The target is a DUF6916 domain-containing protein from Xanthomonadales, possibly a single domain of it, with this sequence: MGETAVPEFSLALFEPLLGQVFRIGDGPQAVDARLVEANNLREAQGMGRLSRQFSLLWLGPHEANLAQGIYRVSHPSLPPLELFLVCLGPVAEGMRYEAVFT

The starting design is an 80-residue minibinder: SIVMELKDLIDNILFVHVRHGKITEEEKQRIQEELDRRADEATSAEELLDVLDELERRFGDFMPVDLMREIEVLRRLARQ

Predicted starting complex, target first:
């Protein structure tokens, strides 16, 4: 088990960023998407510790067509993140993408 | 113990797949009972590695980065 000190991401880090635009991706297919939900899910054990699991939901452009997968997600107030994003499909306001933190 | 950590990993992977709509809560319960039993009944590293391989094969396409890393950590622990 290697251990670099990685910042611990919590729901409280993202709640002040609701409504703000994040960049998903880092190449020509990158999209800007607005963080619209930050939801508490549950507490659960993982690798010998109790953690707070939560989700983040972004709205991207209606035409966004990002496949599910791992993306660099960035915001000026945060260090770079690598997140697995799943497309939950469109709504009237745009295309929904979700990350779950465990 | 490694078995308890594997069961926690199974639960977390399945929870995410329910959240993403890939399985139902009822399906999660059935799959978790199956995999937990196999982890409890394992008598060798090979049997624990089989469960980890099954998790990756069945669920790896919809797996968050941290859960994929946990699979690899547990593989290494099982091989010790």
């Amino acid at each position: 088990m290697g251990e670099t000190a990685v910042p611990e991401f919590s729901l409280a880090l993202f709640e002040p960023l609701l409504g703000q635009v994040f960049r998903i991706g880092d190449g020509p297919q990158a999209v800007d998407a607005r963080l619209v939900e930050a939801n508490n899910l549950r507490e659960a054990q993982g690798m010998g510790r109790l953690s707070r699991q939560f989700s983040l939901l972004w709205l991207g452009p209606h035409e966004a067509n990002l496949a599910q997968g791992i993306y660099r997600v960035s915001h000026p107030s945060l260090p770079p993140l690598e997140l697995f994003l799943v497309c939950l499909g469109p709504v009237a306001e745009g295309m929904r993408y979700e990350a779950v933190f465990t | 113990s490694i078995v308890m950590e594997l069961k926690d990993l199974i639960d977390n992977i399945l929870f995410v797949h329910v959240r993403h709509g890939k399985i139902t809560e009822e399906e999660k319960q059935r799959i978790q009972e199956e995999l937990d039993r196999r982890a409890d009944e394992a008598t060798s590293a090979e049997e624990l590695l089989d469960v980890l391989d099954e998790l990756e094969r069945r669920f790896g396409d919809f797996m968050p980065v941290d859960l994929m890393r946990e699979i690899e950590v547990l593989r290494r622990l099982a091989r010790q």

The site lies mostly on the target's strands, where nonpolar L41, I70, F84, V86 and V100 mix with charged R42, E82 and E98; loops add M47, Q68 and terminal T102. The binder meets it with helix 1, helix 4 and the loop before helix 4. Every structure and outcome here is computed rather than measured. Each step makes replacements in the best binder so far, called the reference.

What happens with L67H and V73Q, both in helix 4? The design ranks far worse. Binder L67 grazes target T102 and V73 rests against target M1 and M47, whereas the variant cannot be placed reliably. Polar glutamine may suit those methionines poorly, but either replacement could be responsible.

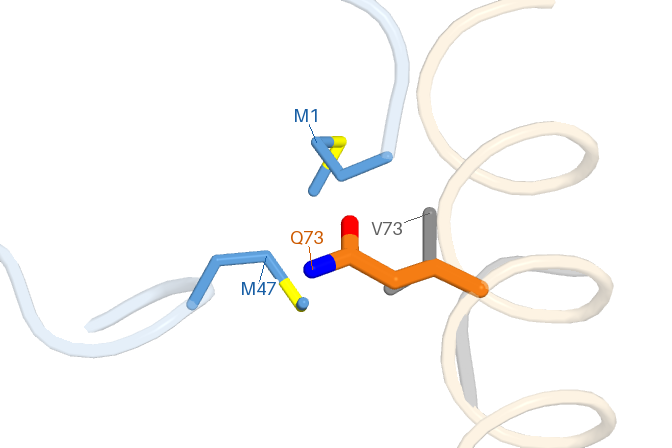
V73Q laid onto the reference pose, with the old side chain gray, the new one orange, and target M1 and M47 blue. Only one of the repeated predictions is pictured each time, with dashes for its possible hydrogen bonds; the text follows the consensus of the predictions, so the two can differ.

How do R19T in helix 1 and V65F in helix 4 fare? They bring a large predicted loss. Binder R19 touches target L41, hydrogen-bonds to S55 and forms a salt bridge with E98, while binder V65 meets target I70. No dependable complex emerges afterward, perhaps because threonine lacks arginine's reach and charge, or because phenylalanine is too bulky.

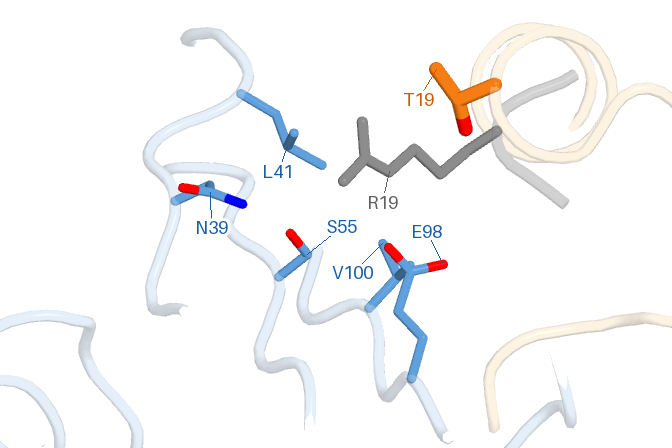
R19T beside target L41, S55 and E98.

What about H20Y in helix 1 with L67N in helix 4? This pair ranks better and becomes the reference. Histidine lies against target F84, V86 and V100; tyrosine covers V86, L88 and V100 and hydrogen-bonds to E98. Asparagine turns a glancing contact with target T102 into a hydrogen bond. Either may help, outweighing lost hydrogen bonds to target Q45 and S55.

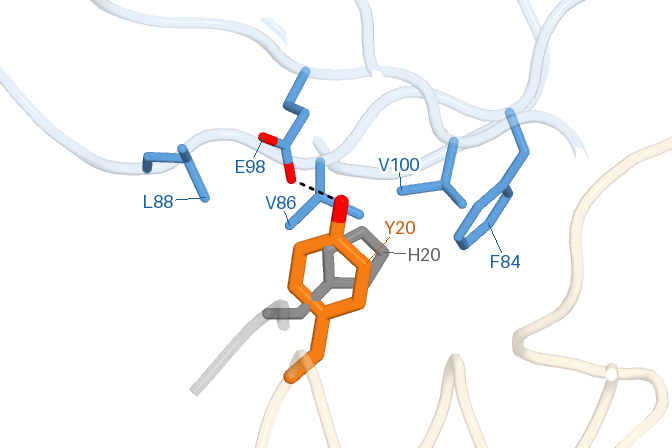
H20Y among target F84, V86, L88, E98 and V100.

How does helix 4 respond to D66Y? The calculation disfavors it. Aspartate's hydrogen bond to the backbone of target T102 gives way to contacts with target P7, F9 and F101. The ring may be awkward to accommodate: touching more nonpolar residues does not guarantee a better prediction.

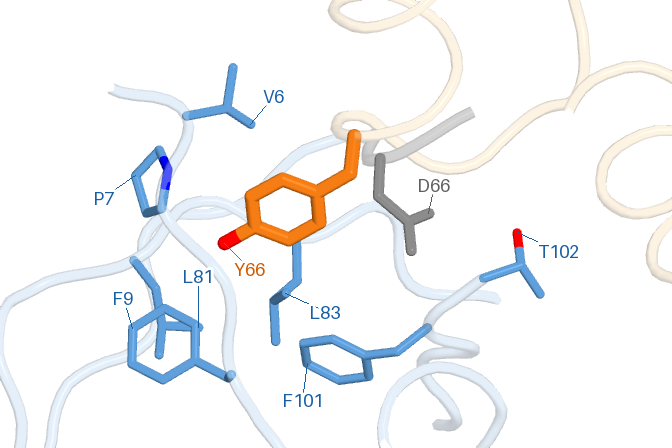
D66Y near target P7, F9, F101 and T102.

What follows from N12H in helix 1 and R69G in helix 4? They are predicted to impair binding. Histidine touches target A44 and T102 but lacks asparagine's hydrogen bonds to target R42 and Q53. Glycine gives up arginine's contact with target V6 and tends to destabilize helices, so both are plausible causes.

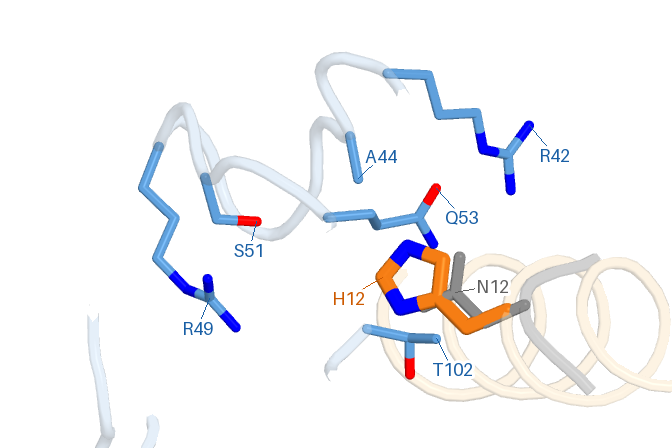
N12H with target R42, A44, Q53 and T102.

Suppose Y20N in helix 1 accompanies D61N in the loop? The result ranks far worse. Binder D61 only skims target Q68 and F84, but binder Y20 covers a nonpolar patch and bonds to target E98. Losing the ring seems the likelier cause, though the variant's placement is too uncertain to tell.

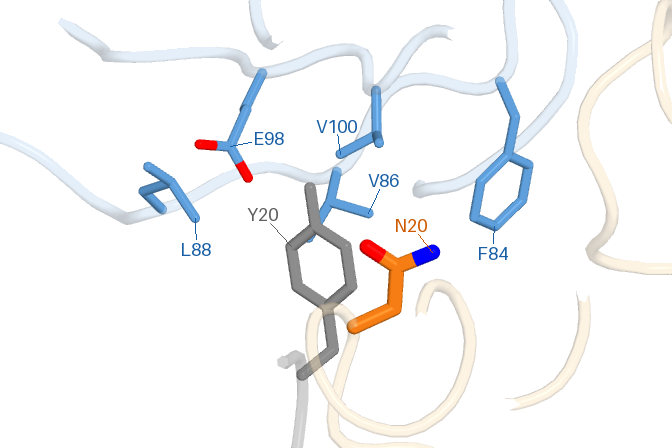
Y20N facing target V86, L88, E98 and V100.

Does D66E, one carbon longer, make a difference in helix 4? It ranks about the same, and the reference stays. Glutamate loses the backbone hydrogen bond to target T102 and finds no lasting partner, suggesting that this bond is dispensable.

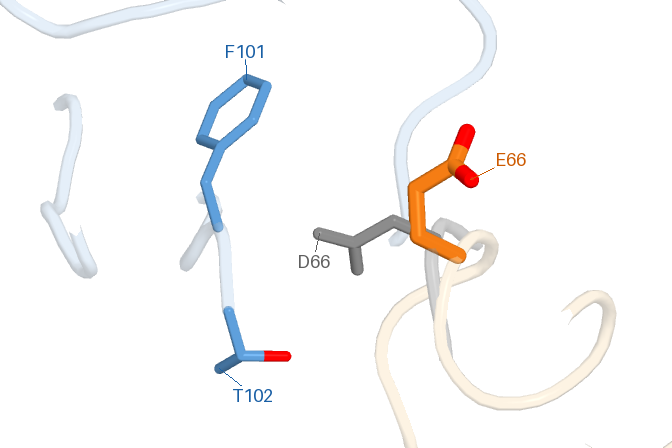
D66E beside target F101 and T102.

What does H17Q do in helix 1? It gives a predicted gain and is carried forward. Neither histidine nor glutamine touches the target consistently, so the contacts do not explain the result.

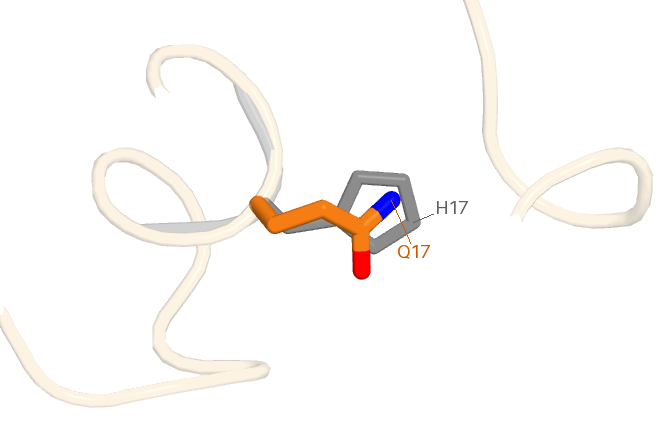
H17Q, with no target residue close enough to draw.

How are M63F in the loop and V65W in helix 4 received? The calculation strongly disfavors them. Binder M63 brushes target F84, and V65 nestles against target I70, E82 and L83. The variant has no trustworthy placement, possibly because large rings crowd a space that suits valine.

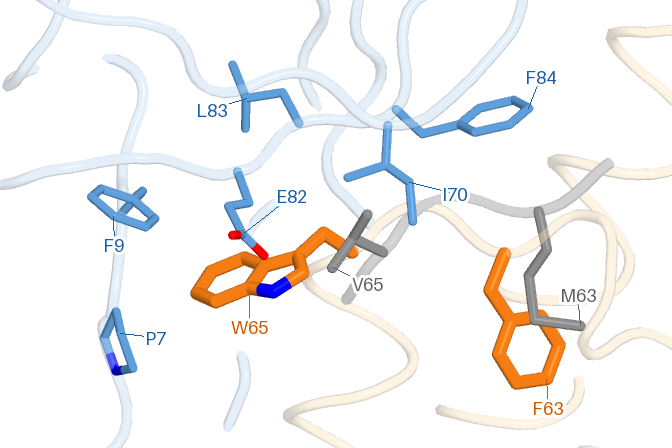
V65W and M63F near target I70, E82, L83 and F84.

And N12L with Y20I, both in helix 1? The predicted loss is large. In the reference, binder N12 and Y20 hydrogen-bond to target Q53 and E98, respectively. Hydrocarbon side chains can make neither bond, which may be why no convincing complex appears.

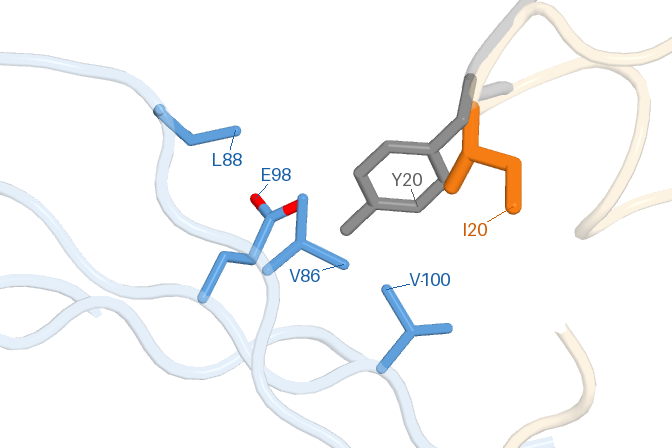
Y20I laid onto the reference pose, by target V86, L88, E98 and V100.

What comes of adding a hydroxyl in the loop with F62Y? It ranks worse. The ring still meets target Q68, F84 and V86, and Q68 gains hydrogen bonds from the tyrosine and the backbone of binder D61. However, binder V65 loses contact with target E82. Shifting the loop or stripping water from the hydroxyl may cost more than the bonds return.

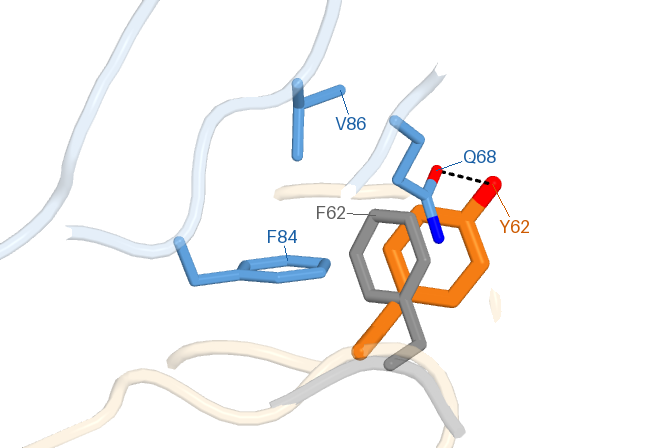
F62Y against target Q68, F84 and V86.

Where do N12Q in helix 1 and M63F in the loop leave the design? It ranks far worse. Asparagine's hydrogen bond to target Q53 dwindles to a faint touch, while phenylalanine, like methionine, hardly reaches target F84. Target E82 also loses its contact with binder V65 and its salt bridge with binder R69. The longer amide may fit poorly, but M63F could contribute too.

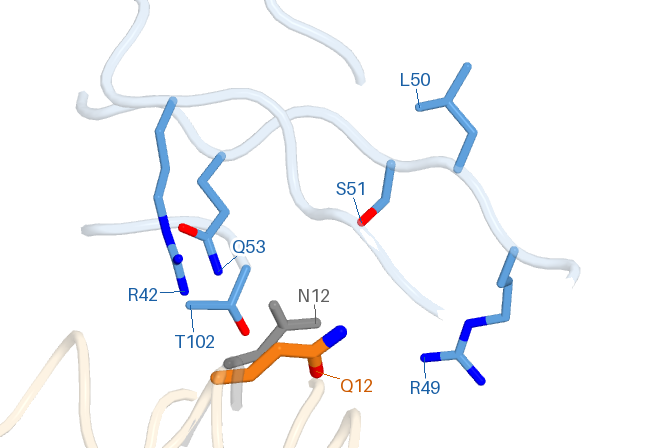
N12Q among target R42, S51, Q53 and T102.

What is the effect of V16Q in helix 1 with E70W in helix 4? Together they are predicted to impair binding. Both positions go from little contact to more: glutamine hydrogen-bonds to target Q53, and tryptophan meets target V6, R49 and L50. Meanwhile binder F15 loses target L41 and binder Y20 loses target V100, suggesting that the new contacts displace more useful ones.

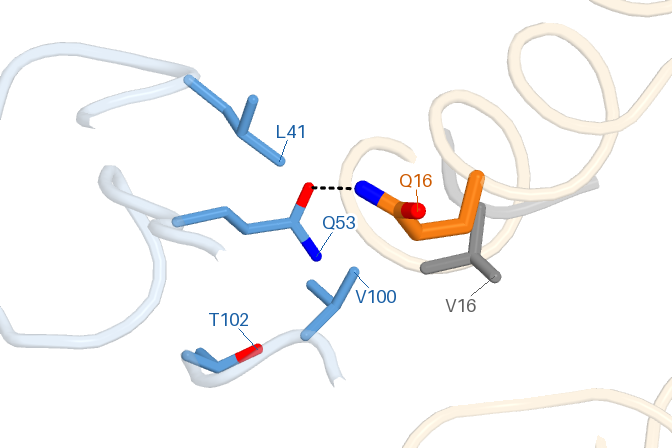
V16Q with target L41, Q53, V100 and T102.

How do the helix 4 neighbors V65R and D66H compare with the reference? They are disfavored. Arginine keeps target I70 and forms a salt bridge with E82, but drops L83; histidine keeps the backbone bond to target T102 and adds F101. Binder M68 loses target I70, so the charge pair may not repay the disturbed nonpolar fit.

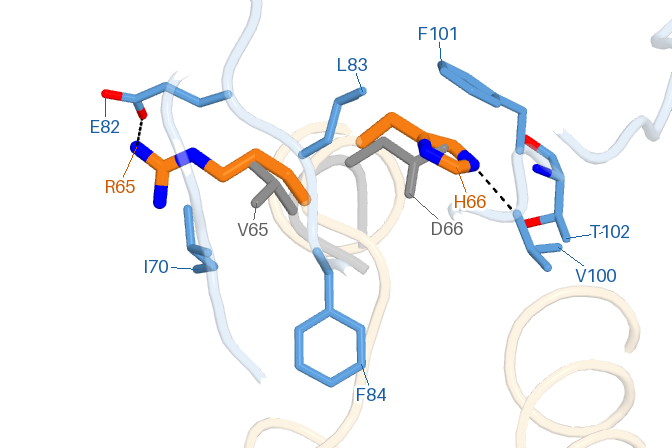
V65R and D66H near target I70, E82, L83, F101 and T102.

What if G60Y in the loop joins D66Q in helix 4? The outcome is a predicted loss. Binder position 60 has no persistent target contact before or after, and glutamine lacks aspartate's bond to target T102. Since that bond seemed dispensable earlier, the loop may be missing glycine's flexibility.

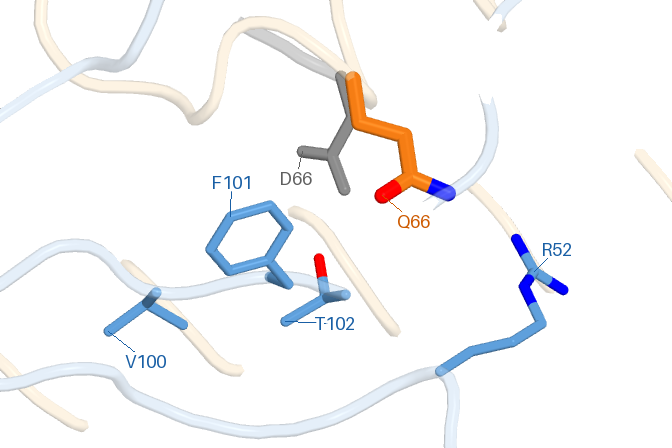
D66Q beside target F101 and T102.

And if D66Q comes with P64T in the loop? This pair is predicted to improve binding, and both replacements enter the reference. Proline only skirts target F84 and V100, whereas threonine settles against V100 and hydrogen-bonds to T102, which glutamine merely grazes. Helix 1 also gains contacts with target Q45 and M47. Threonine's methyl and hydroxyl plausibly suit this mixed surface, although P64T is not tested alone.

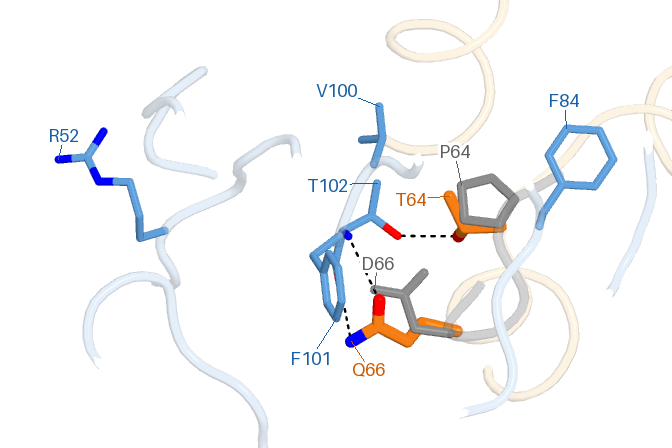
P64T and D66Q with target F84, V100 and T102.

What do F15Q and Y20R do to helix 1's fit? They bring a large predicted loss. Binder F15 lies along target L41 and R42, and Y20 spans target V86, L88, V100 and E98. Although arginine could in principle pair with E98, the variant cannot be positioned reliably, perhaps for want of the two rings.

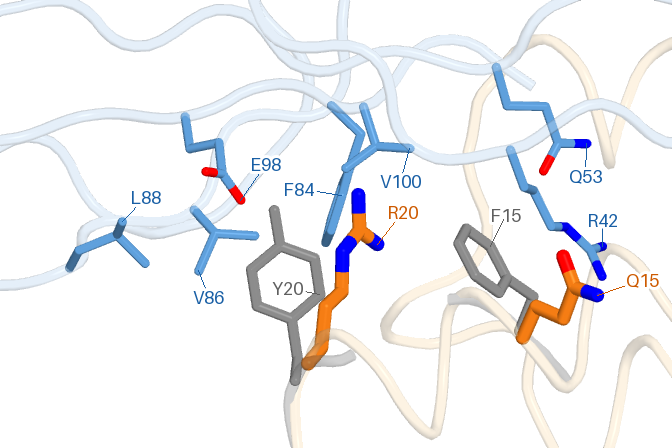
Y20R and F15Q laid onto the reference pose, near target R42, V86, L88, E98 and V100.

How does the design fare with M63E in the loop and M68F in helix 4? It ranks worse. Glutamate, like methionine, stays at the fringe of target F84, phenylalanine loses the contact with target I70, and binder L74 leaves target M47. Either a charge near nonpolar surface or a rigid ring replacing a pliable chain could be the cause.

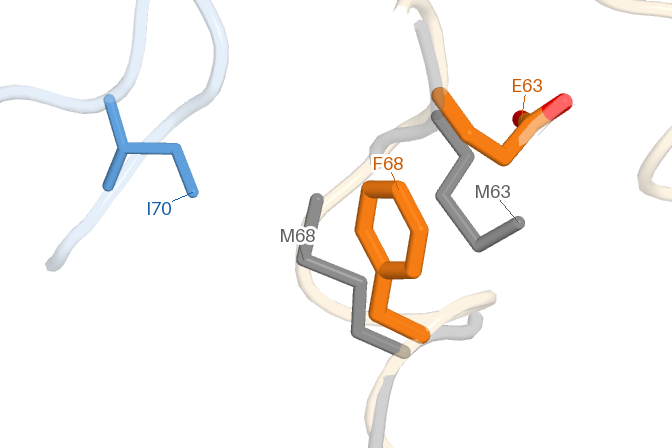
M68F and M63E with target I70.

What results from Y20M in helix 1 and T64Y in the loop? They are strongly disfavored, and the modelled placement becomes unreliable. Methionine cannot reproduce tyrosine's hydrogen bond to target E98, and tyrosine may be too large for threonine's place against target V100 and T102.

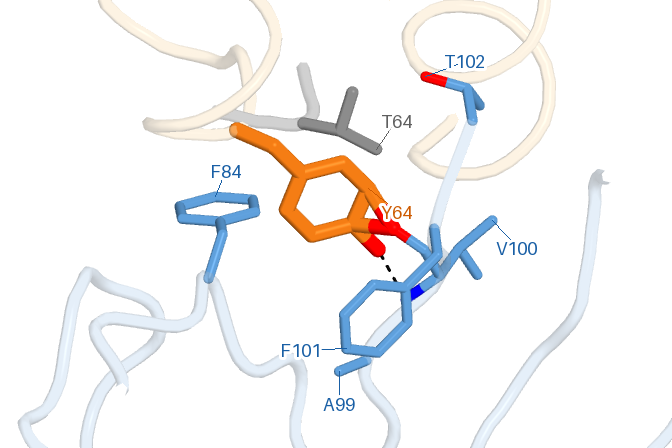
T64Y near target F84, V100 and T102.

The best design overall carries H17Q, H20Y, P64T, D66Q and L67N, ranks far better than the start, and has a confidently predicted interface: SIVMELKDLIDNILFVQVRYGKITEEEKQRIQEELDRRADEATSAEELLDVLDELERRFGDFMTVQNMREIEVLRRLARQ

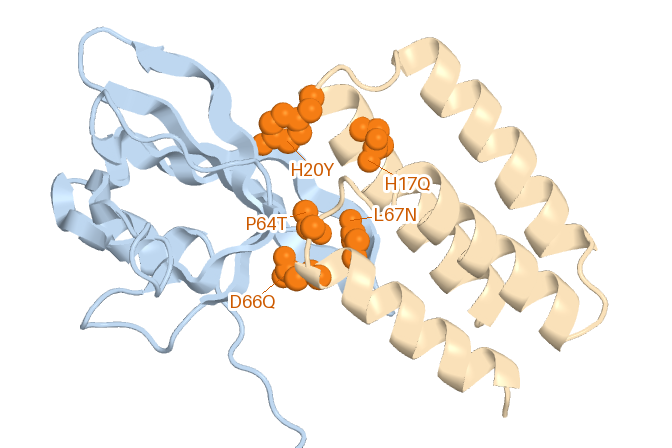
The final complex, with the target pale blue, the binder pale orange, and side chains that differ from the start as orange spheres.

What, then, does this target want? On binder helix 1, the predictions favor tyrosine at 20, covering target V86, L88 and V100 while bonding to E98, and a short amide at 12 for target R42, Q45 and Q53. Binder F15 lies over target L41, and binder D11 and R19 pair with target R42 and E98. Glutamine is favored at binder position 17, without steady target contact.

In the binder's loop and helix 4, the favored combination is phenylalanine at 62 for target F84 and V86, small polar T64 and N67 for target T102, nonpolar V65 and M68 for target I70, and R69 for target E82. Binder V73 and L74 give target M47 nonpolar company.

Many of these preferences come from paired replacements and remain inferences. Overall, the predictions argue against removing helix 1's rings or hydrogen-bonding groups at the interface, putting bulky rings at binder positions 63 to 66, and adding contacts at the expense of the existing fit.